A tryptophan on a helix, flanked by proline and phenylalanine and set among charged side chains, was the most distinctive residue of this site. It belonged to a W2 domain-containing protein from Mortierellaceae, the target of an antibody Fv. Structures were modelled and each shift in binding was predicted by computation, with none checked by experiment.

Target sequence, possibly a single domain: MAREIKTRSKLLKRFVTTEKHQRALLGGFERAIVESKTLMQKAPLILKAFYDNDIVDEEVILKWGEKPTKKYVSRESAKDVRTRVEPFLRWLAEAEEDSDEDSDEE

Starting Fv: VH: EVQLQESGPSLVKPSQTLSLTCSVTGDSITDSDWNWIRKFPGNKLEYMGYINPRGITRYNPSLESRISITRDTSKNQYYLQLNSVTTEDTATYFCARDVDLFHMGYWGQGTTLTVSS VL: QAVVTQESALTTSPGETVTLTCRSSTGAITNDHAANWVQEKPDHLFTGLIGGTTNRSPGVPARFSGSLIGDKAALTITGAQTEDEAIYFCALRYSRNWVFGGGTKLTVL

Here is the predicted structure of the unmutated complex.
């Protein structure tokens, strides 16, 4: 799956150009992996391929990761997907974190 | 099968810049994350940093002021520069590719670099 | 700075099961540390055996397994072979950095 995403990345980028398109792609990703045990196990690498090939923006992936919804799959399945890809989401959030440290917490 | 090969000088003088090349075959450096690790005399390994498929780099904080990792995708190579070296930078330098997330599975054979006056 | 500690040396025999351990000075090792196990054979031949605590690299024999045992990360070799004689390093992830242990010399007699 990840190699096929790379192979088809130029085509995907022609059709996945807006944040709305990117969210729709992630929704299709959710539907595909909840129907396949093999894809579910590879889900972090598939999601990383979307990031690595510049198909989905970092901010879109992080927002998607924070809010499991029932728009594409059941809410329980949406939570399972985000749990499965949590290692990648953590990796991605750490890459973003070195730009802002001035948050005012208690 | 992916293969990584380090190359560069075997001797550098103190205060100079160390420059090493990792040549990659069997895979594209636009896939996965590509790391530099060094092994000091006495079996101490130190992680130095990586470059990802988008060309974004992250470095060991202890090296951040003097390290640079770059790449040339047309040559399928990535590079290590370390500025202002001292004798404490004498080590065997390895490049390594991640298999998946957080998994440095494929290593080169290493190149030994000595920093000496 | 975190310190990662391993046994300095272990001895086993062909066919035996041996477990190497890895400990963090900062507390219990979790999946967030993404423990790696790397094998070094003579002439700087490094192979990443295990990453993400439990995941074997492609081509690594099934006798190698990674786990968490108590507060430690562990590499278990079930049915050690003479070619498993090597130095084994663990690496633990702390934020964007890795810290390696000092390595365990495994002797197979």
């Amino acid at each position: 799956m990840a190699r096929e995403i790379k192979t088809r990345s130029k085509l995907l980028k022609r059709f996945v150009t807006t944040e709305k398109h990117q969210r729709a792609l992630l929704g299709g990703f959710e539907r595909a992996i909840v129907e396949s045990k093999t894809l579910m196990q590879k889900a972090p690498l598939i999601l990383k391929a979307f990031y690595d090939n510049d198909i989905v923006d970092e901010e879109v992936i992080l927002k998607w990761g924070e809010k499991p919804t029932k728009k594409y799959v059941s809410r329980e399945s949406a939570k399972d997907v985000r749990t499965r890809v949590e290692p990648f989401l953590r990796w991605l959030a750490e890459a973003e974190e070195d730009s802002d440290e001035d948050s005012d917490e208690e | 099968e992916v293969q990584l090969q380090e190359s560069g000088p075997s001797l550098v003088k103190p205060s100079q810049t160390l420059s090493l090349t990792c040549s990659v075959t069997g895979d594209s450096i636009t896939d996965s994350d590509w790391n530099w690790i060094r092994k000091f005399p006495g079996n101490k390994l130190e992680y130095m940093g990586y470059i990802n498929p988008r060309g974004i780099t992250r470095y060991n904080p202890s090296l951040e002021s003097r390290i640079s990792i770059t790449r040339d995708t047309s040559k399928n190579q990535y590079y290590l520069q370390l500025n202002s070296v001292t004798t404490e930078d004498t080590a065997t330098y390895f490049c390594a590719r991640d298999v998946d997330l957080f998994h440095m599975g494929y290593w080169g054979q290493g190149t030994t670099l000595t920093v000496s006056s | 700075q975190a310190v990662v500690t391993q046994e300095s040396a272990l001895t086993t025999s062909p066919g035996e099961t041996v477990t190497l351990t890895c400990r963090s000075s900062t507390g219990a090792i979790t999946n967030d540390h993404a423990a790696n196990w790397v094998q070094e054979k003579p002439d700087h031949l490094f192979t990443g055996l295990i990453g993400g605590t439990t995941n074997r690299s492609p081509g690594v024999p099934a006798r190698f397994s990674g786990s968490l045992i108590g507060d430690k990360a562990a590499l278990t070799i079930t049915g050690a072979q003479t070619e498993d004689e090597a130095i084994y390093f663990c690496a633990l992830r702390y934020s964007r950095n890795w810290v390696f242990g000092g390595g365990t010399k495994l002797t197979v007699l």

Numbering runs sequentially along each chain, without an antibody scheme. Antibody residues are marked heavy-chain or light-chain; unmarked residues are the target's. Each step mutated the incumbent, the best design so far, and was compared with it.

## Step 1: Heavy-chain 31 and 102

Changing heavy-chain aspartate 31 to tryptophan and phenylalanine 102 to glutamate was predicted to be severely damaging. In CDR-H1, the aspartate had formed a salt bridge with Lys6; in CDR-H3, the phenylalanine had rested on Pro87 and Trp91. No reliable pose emerged. Losing a charge pair or placing a carboxylate against nonpolar rings could each have been costly.

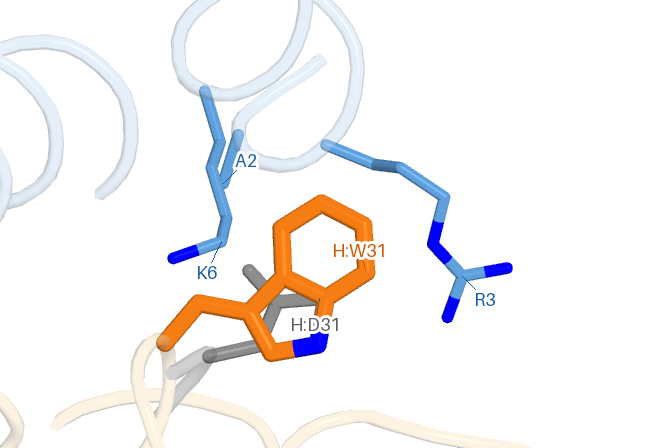
Heavy-chain aspartate 31 to tryptophan near Arg3 and Lys6, with the old side chain gray, the new one orange and target residues blue. Only one of the repeated predictions is pictured each time, with dashes for its possible hydrogen bonds; the text goes by what most predictions agree on, which may be fewer bonds.

## Step 2: Heavy-chain 52 and 58

Heavy-chain asparagine 52 to phenylalanine, with arginine 58 to tyrosine, underperformed in silico. Within CDR-H2, the asparagine had only grazed Tyr51 and Trp91, while the arginine had hydrogen-bonded to the Ala95 backbone. The mutant could not be placed confidently, but rigid rings may have suited this polar edge poorly.

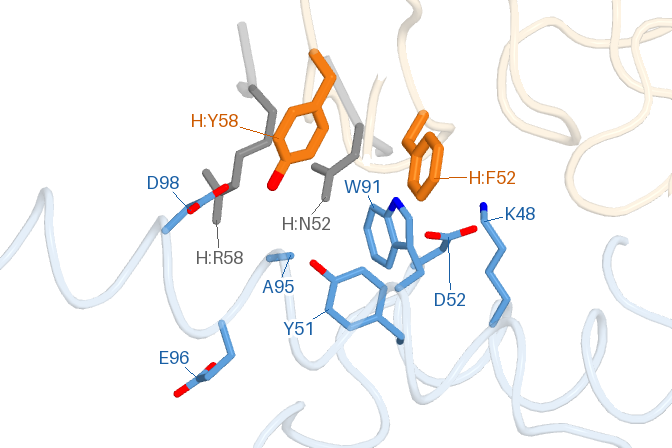
Heavy-chain asparagine 52 to phenylalanine and arginine 58 to tyrosine, with Tyr51, Trp91 and Ala95.

## Step 3: Light-chain 95 and 96

The calculation disfavored light-chain serine 95 to glycine plus arginine 96 to glutamate. The serine, in CDR-L3, had brushed Glu94; the arginine had bonded to that residue's backbone and paired with Asp98. The pose became uncertain, plausibly because the new carboxylate faced an acidic stretch.

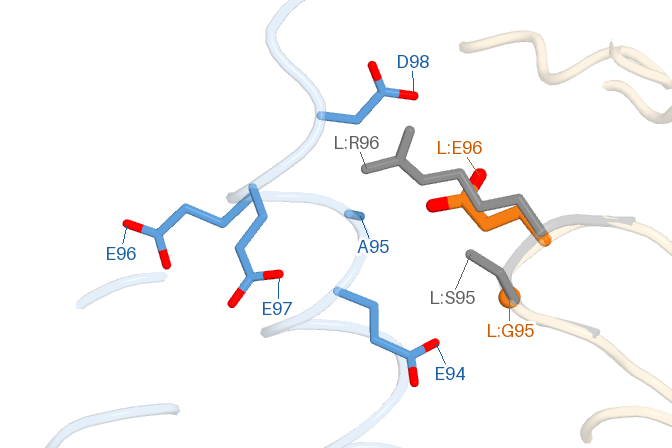
Light-chain serine 95 to glycine and arginine 96 to glutamate, beside Glu94 through Asp98.

## Step 4: Heavy-chain 32 and 53

Heavy-chain serine 32 to alanine and proline 53 to alanine were predicted to be tolerated, without displacing the incumbent. Position 32 of the heavy chain made no stable contact either way, and alanine lay against Asp52 as proline had, suggesting that a small side chain sufficed. The pose shifted, bringing heavy-chain Asn52 onto Trp91.

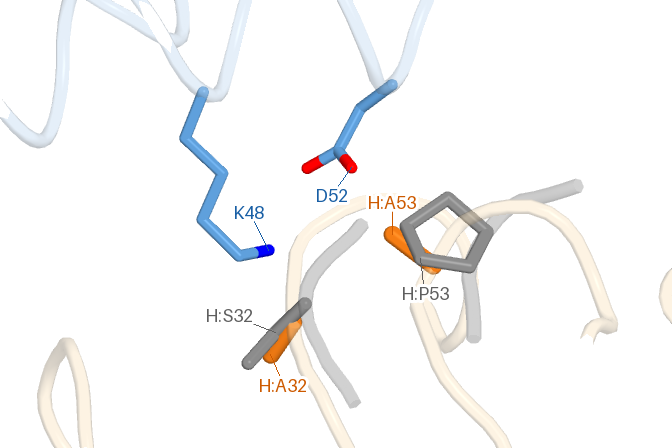
Heavy-chain serine 32 to alanine and proline 53 to alanine, near Lys48 and Asp52.

## Step 5: Heavy-chain 53 and light-chain 96

With heavy-chain proline 53 to asparagine and light-chain arginine 96 to leucine, the design came out behind in the prediction. The proline had touched Asp52, and leucine could not reproduce the arginine's salt bridge to Asp98. Without a dependable pose, the cause remained open.

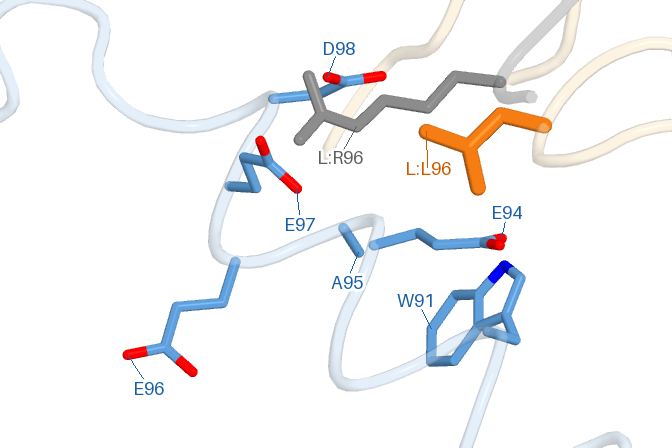
Light-chain arginine 96 to leucine, near Glu94, Ala95 and Asp98.

## Step 6: Heavy-chain 52 and 54

Heavy-chain asparagine 52 to arginine, with arginine 54 to lysine, greatly outperformed the incumbent in silico. Where asparagine had hardly reached the target, arginine lay against Trp91, hydrogen-bonded to its backbone and formed a salt bridge with Glu94. A long side chain with a positive tip can serve an aromatic ring and a neighboring acid at once. The lysine preserved the Tyr51 backbone bond and Asp54 salt bridge, and leaned on Asp52.

As the pose shifted, heavy-chain Asp33 traded its Lys48 salt bridge for a hydrogen bond to Trp91, which heavy-chain Leu101 also reached. The contacts pointed toward the new arginine, though neither mutation was tested alone. Both were carried forward.

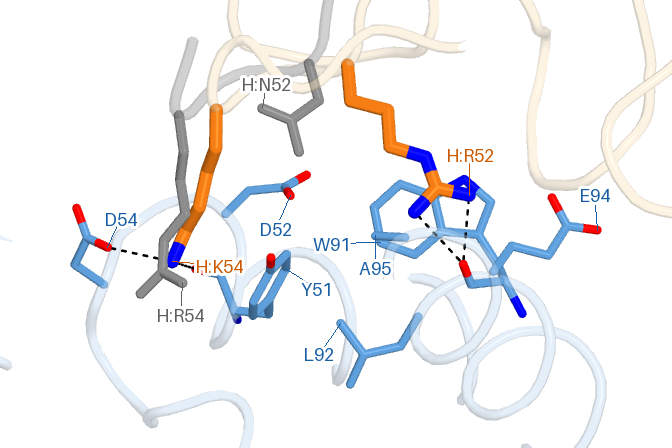
Heavy-chain asparagine 52 to arginine and arginine 54 to lysine, with Tyr51, Asp54, Trp91 and Glu94.

## Step 7: Heavy-chain 32 and 33

Heavy-chain serine 32 to aspartate and aspartate 33 to tryptophan were strongly disfavored by the calculation. The serine had skimmed Lys48, and the original aspartate had hydrogen-bonded to Trp91. No trustworthy pose was found; a bulky indole probably could not replace that compact acceptor.

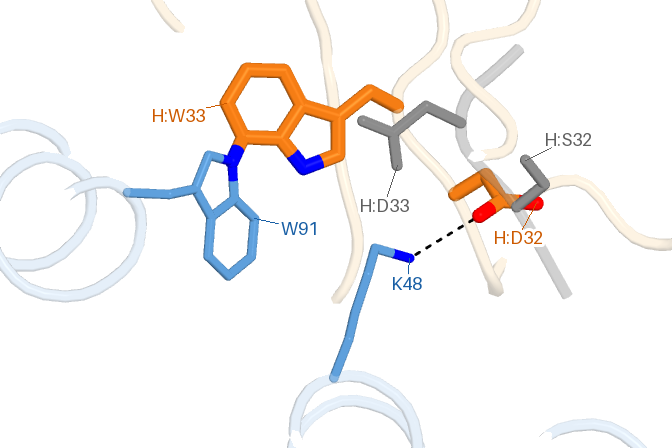
Heavy-chain serine 32 to aspartate and aspartate 33 to tryptophan, near Lys48 and Trp91.

## Step 8: Heavy-chain 53 and light-chain 32

The prediction was about level for heavy-chain proline 53 to serine with light-chain aspartate 32 to glutamate, so the incumbent stayed. Serine replaced packing on Asp52 with a hydrogen bond. The CDR-L1 glutamate touched Arg90 without the former salt bridge and remained near the like-charged Glu86, while heavy-chain Thr30 lost its bond to Lys6. Gains and losses may have cancelled.

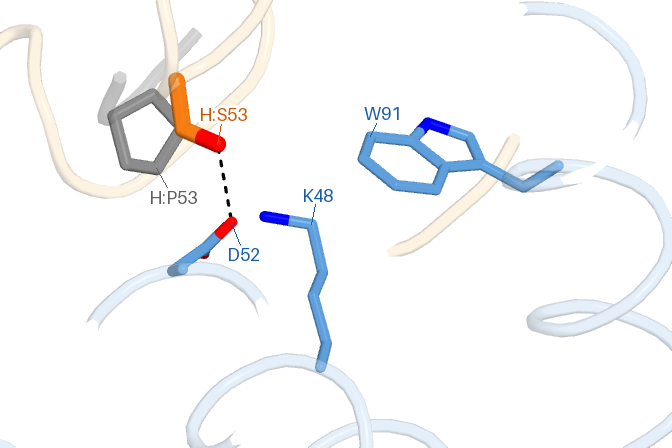
Heavy-chain proline 53 to serine, near Lys48, Asp52 and Trp91.

## Step 9: Heavy-chain 101 and light-chain 96

Heavy-chain leucine 101 to valine and light-chain arginine 96 to serine came out ahead in the prediction. The shorter valine kept leucine's nonpolar contacts with Pro87, Phe88 and Trp91 but no longer pressed on Lys48. Serine hydrogen-bonded to Glu94, giving up the salt bridge that the arginine had by then formed with Glu97.

Elsewhere, heavy-chain Asp33 regained Lys48, heavy-chain Arg58 bonded to the Glu94 backbone and heavy-chain Phe102 settled on Pro87. Smaller side chains may have let their neighbors seat better. This design became the incumbent.

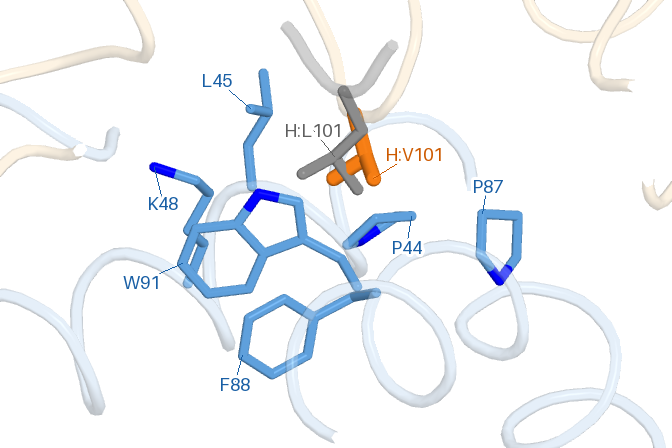
Heavy-chain leucine 101 to valine, among Lys48, Pro87, Phe88 and Trp91.

## Step 10: Heavy-chain 53 and 54

Heavy-chain proline 53 to alanine plus lysine 54 to glutamate fell far behind in the prediction. Alanine left Asp52, glutamate abandoned the lysine's links to Tyr51 and Asp54, and the shifted pose broke salt bridges to Lys48 and Glu94. Since this alanine had been tolerated earlier, charge reversal beside the target's aspartates was the likelier cause.

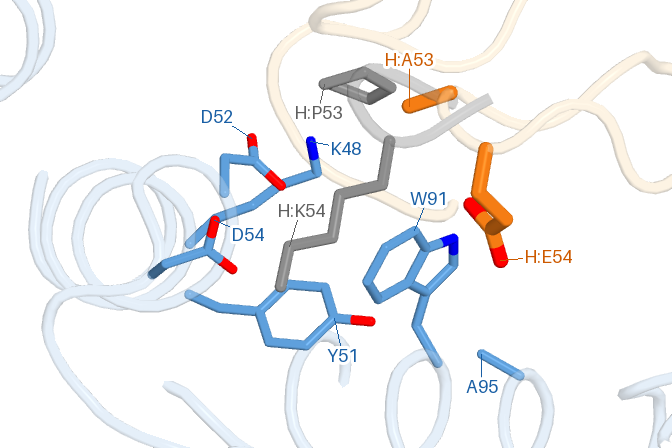
Heavy-chain proline 53 to alanine and lysine 54 to glutamate, with Tyr51, Asp52 and Asp54.

## Step 11: Heavy-chain 56 and light-chain 95

The calculation heavily disfavored heavy-chain isoleucine 56 to arginine with light-chain serine 95 to glycine. Isoleucine had grazed Ala95; arginine merely brushed Asp98, Ser99 and Glu101, and glycine lost serine's faint contact with Glu94. The pose moved, and heavy-chain Arg52 and Arg58 lost their bonds to the target backbone. Nearby acids apparently did not guarantee an added arginine a partner.

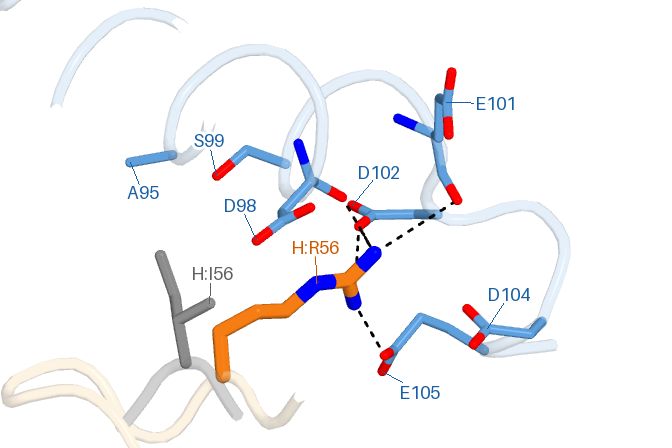
Heavy-chain isoleucine 56 to arginine, near Ala95, Asp98 and Glu101.

## Step 12: Heavy-chain 98 and light-chain 96

Heavy-chain aspartate 98 to isoleucine, with light-chain serine 96 to arginine, underperformed markedly in silico. The restored arginine exchanged serine's Glu94 hydrogen bond for a salt bridge to the target's Asp98, but in the shifted pose heavy-chain Asp33 left Trp91 and heavy-chain Arg52 lost its Glu94 pairing. The heavy-chain mutation touched no target residue steadily, though it could have reshaped CDR-H3.

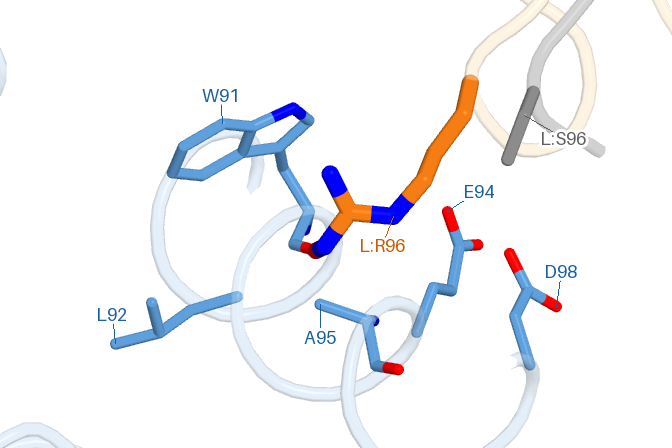
Light-chain serine 96 to arginine, with Glu94, Ala95 and Asp98.

## Step 13: Heavy-chain 53 and 56

Heavy-chain proline 53 to valine and isoleucine 56 to arginine were predicted to be damaging. Valine still met Asp52, and arginine reached past Ala95 to lie on Asp98 without a salt bridge. Heavy-chain Asp33 and Arg52 both lost hydrogen bonds to Trp91, which probably outweighed the new contact.

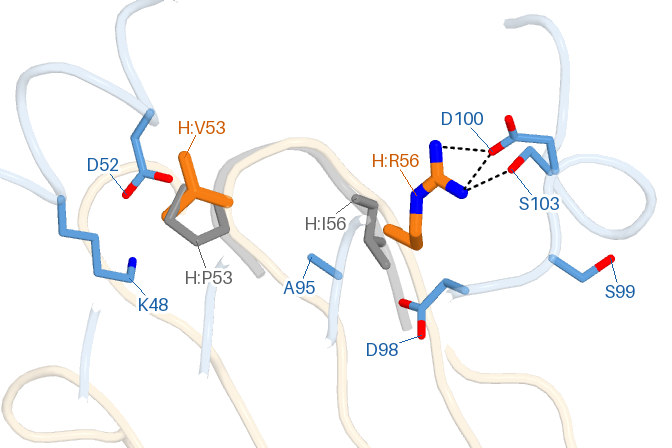
Heavy-chain proline 53 to valine and isoleucine 56 to arginine, near Asp52 and Asp98.

## Step 14: Heavy-chain 28 and 33

Heavy-chain serine 28 to threonine, with aspartate 33 to glutamate, trailed the incumbent in the prediction. Threonine, like serine, scarcely met Lys6. Glutamate kept the Lys48 salt bridge but lost the Trp91 hydrogen bond and approached the negative Asp52. The charge was conserved, so the extra length was the likely problem.

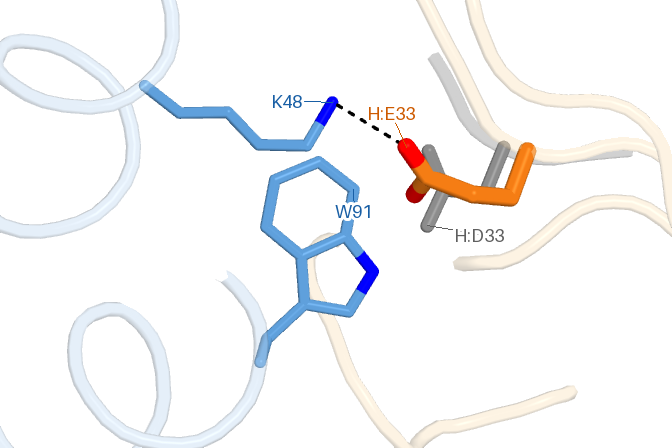
Heavy-chain aspartate 33 to glutamate, with Lys48 and Trp91.

## Step 15: Heavy-chain 32 and 52

Predicted binding suffered greatly from heavy-chain serine 32 to tyrosine and arginine 52 to tyrosine. The first ring reached Leu45, where serine had only skimmed Lys48. The second covered Trp91 but lacked arginine's backbone bond and Glu94 salt bridge, and heavy-chain Lys54 lost its bond to Tyr51. Packing seemed a poor substitute for these polar links.

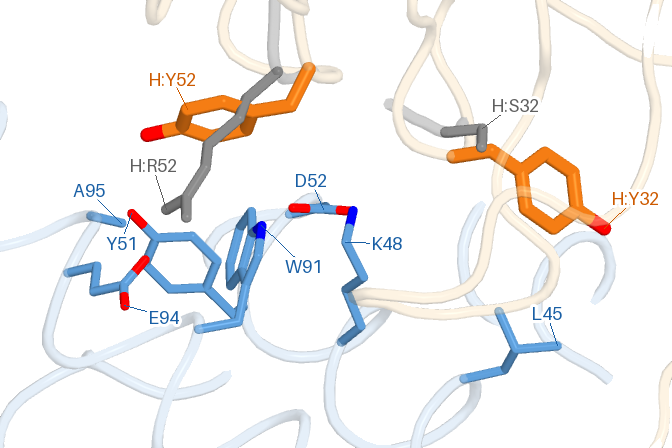
Heavy-chain serine 32 to tyrosine and arginine 52 to tyrosine, with Leu45, Trp91 and Glu94.

## Step 16: Heavy-chain 52 and 58

Heavy-chain arginine 52 to phenylalanine and arginine 58 to valine were sharply disfavored by the calculation. The arginines had paired with Glu94 and Asp98, respectively, and bonded to the target backbone. Nonpolar replacements could do neither, which may explain why no convincing pose appeared.

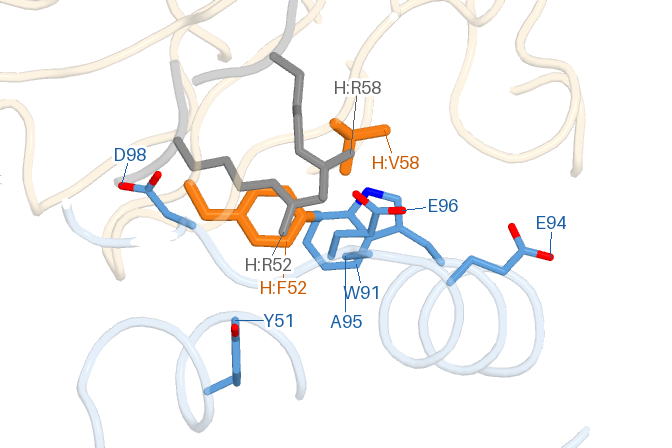
Heavy-chain arginine 52 to phenylalanine and arginine 58 to valine, near Trp91, Glu94 and Asp98.

## Step 17: Heavy-chain 26 and 58

Heavy-chain glycine 26 to lysine with arginine 58 to lysine underperformed in silico. The first position had no lasting target contact before or after. At the second, lysine bonded to the backbone of Asp98 instead of Glu94 and lost the salt bridge. Arginine's broader, multi-donor tip may have spanned these residues better.

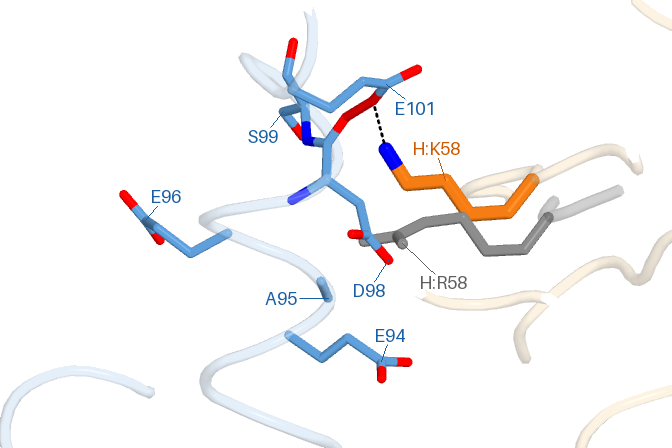
Heavy-chain arginine 58 to lysine, with Glu94 and Asp98.

## Step 18: Heavy-chain 32 and 53

Heavy-chain serine 32 to glycine and proline 53 to isoleucine came out far behind in the prediction. Their light touch on Lys48 and packing on Asp52 persisted, but the pose shifted and heavy-chain Asp33 lost its Lys48 salt bridge. These contacts did not fully explain so large a drop.

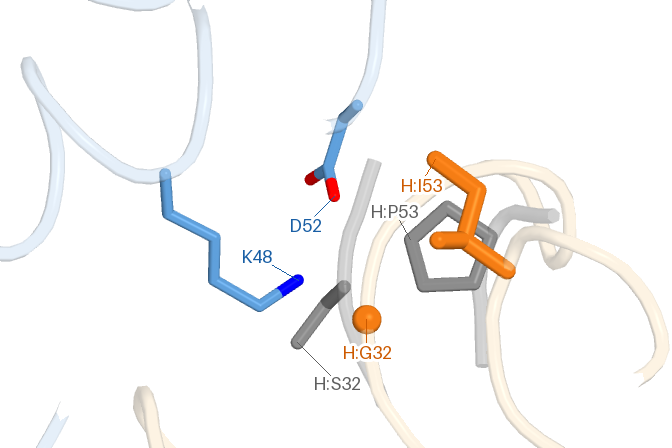
Heavy-chain serine 32 to glycine and proline 53 to isoleucine, near Lys48 and Asp52.

## The resulting design

The best design came from step 9, carrying heavy-chain Arg52, Lys54 and Val101 and light-chain Ser96. It far outperformed the start in silico, with a confidently modelled interface.

Final Fv: VH: EVQLQESGPSLVKPSQTLSLTCSVTGDSITDSDWNWIRKFPGNKLEYMGYIRPKGITRYNPSLESRISITRDTSKNQYYLQLNSVTTEDTATYFCARDVDVFHMGYWGQGTTLTVSS VL: QAVVTQESALTTSPGETVTLTCRSSTGAITNDHAANWVQEKPDHLFTGLIGGTTNRSPGVPARFSGSLIGDKAALTITGAQTEDEAIYFCALRYSSNWVFGGGTKLTVL

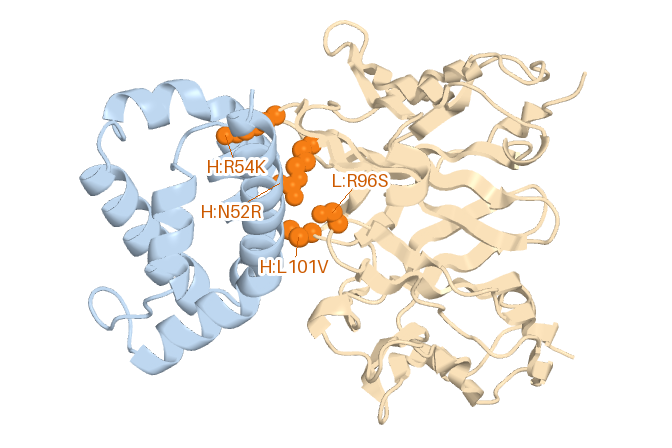
The final complex, with the target pale blue, the antibody pale orange and side chains differing from the start as orange spheres.

## What the target wanted

The predictions favored surrounding Trp91 with complementary side chains. Heavy-chain Val101 and Phe102 supplied nonpolar cover for it and Pro87, heavy-chain Asp33 offered a short acid linking it to Lys48, and heavy-chain Arg52 joined it to Glu94.

Around that center, they favored positive residues facing acids: heavy-chain Lys54 at Asp54 and heavy-chain Arg58 at Asp98. Heavy-chain Asp31 and light-chain Asp32 answered Lys6 and Arg90, while a small polar residue suited light-chain 96.

Designs fared worse with aromatics at heavy-chain 52, larger residues at heavy-chain 33, an acid at heavy-chain 54, arginine at heavy-chain 56, replacements for heavy-chain Arg58, or anything bulkier than proline at heavy-chain 53. Because mutations came in pairs, these preferences remained inferences, but new contacts were generally not favored when they came at the expense of the bonds around Trp91.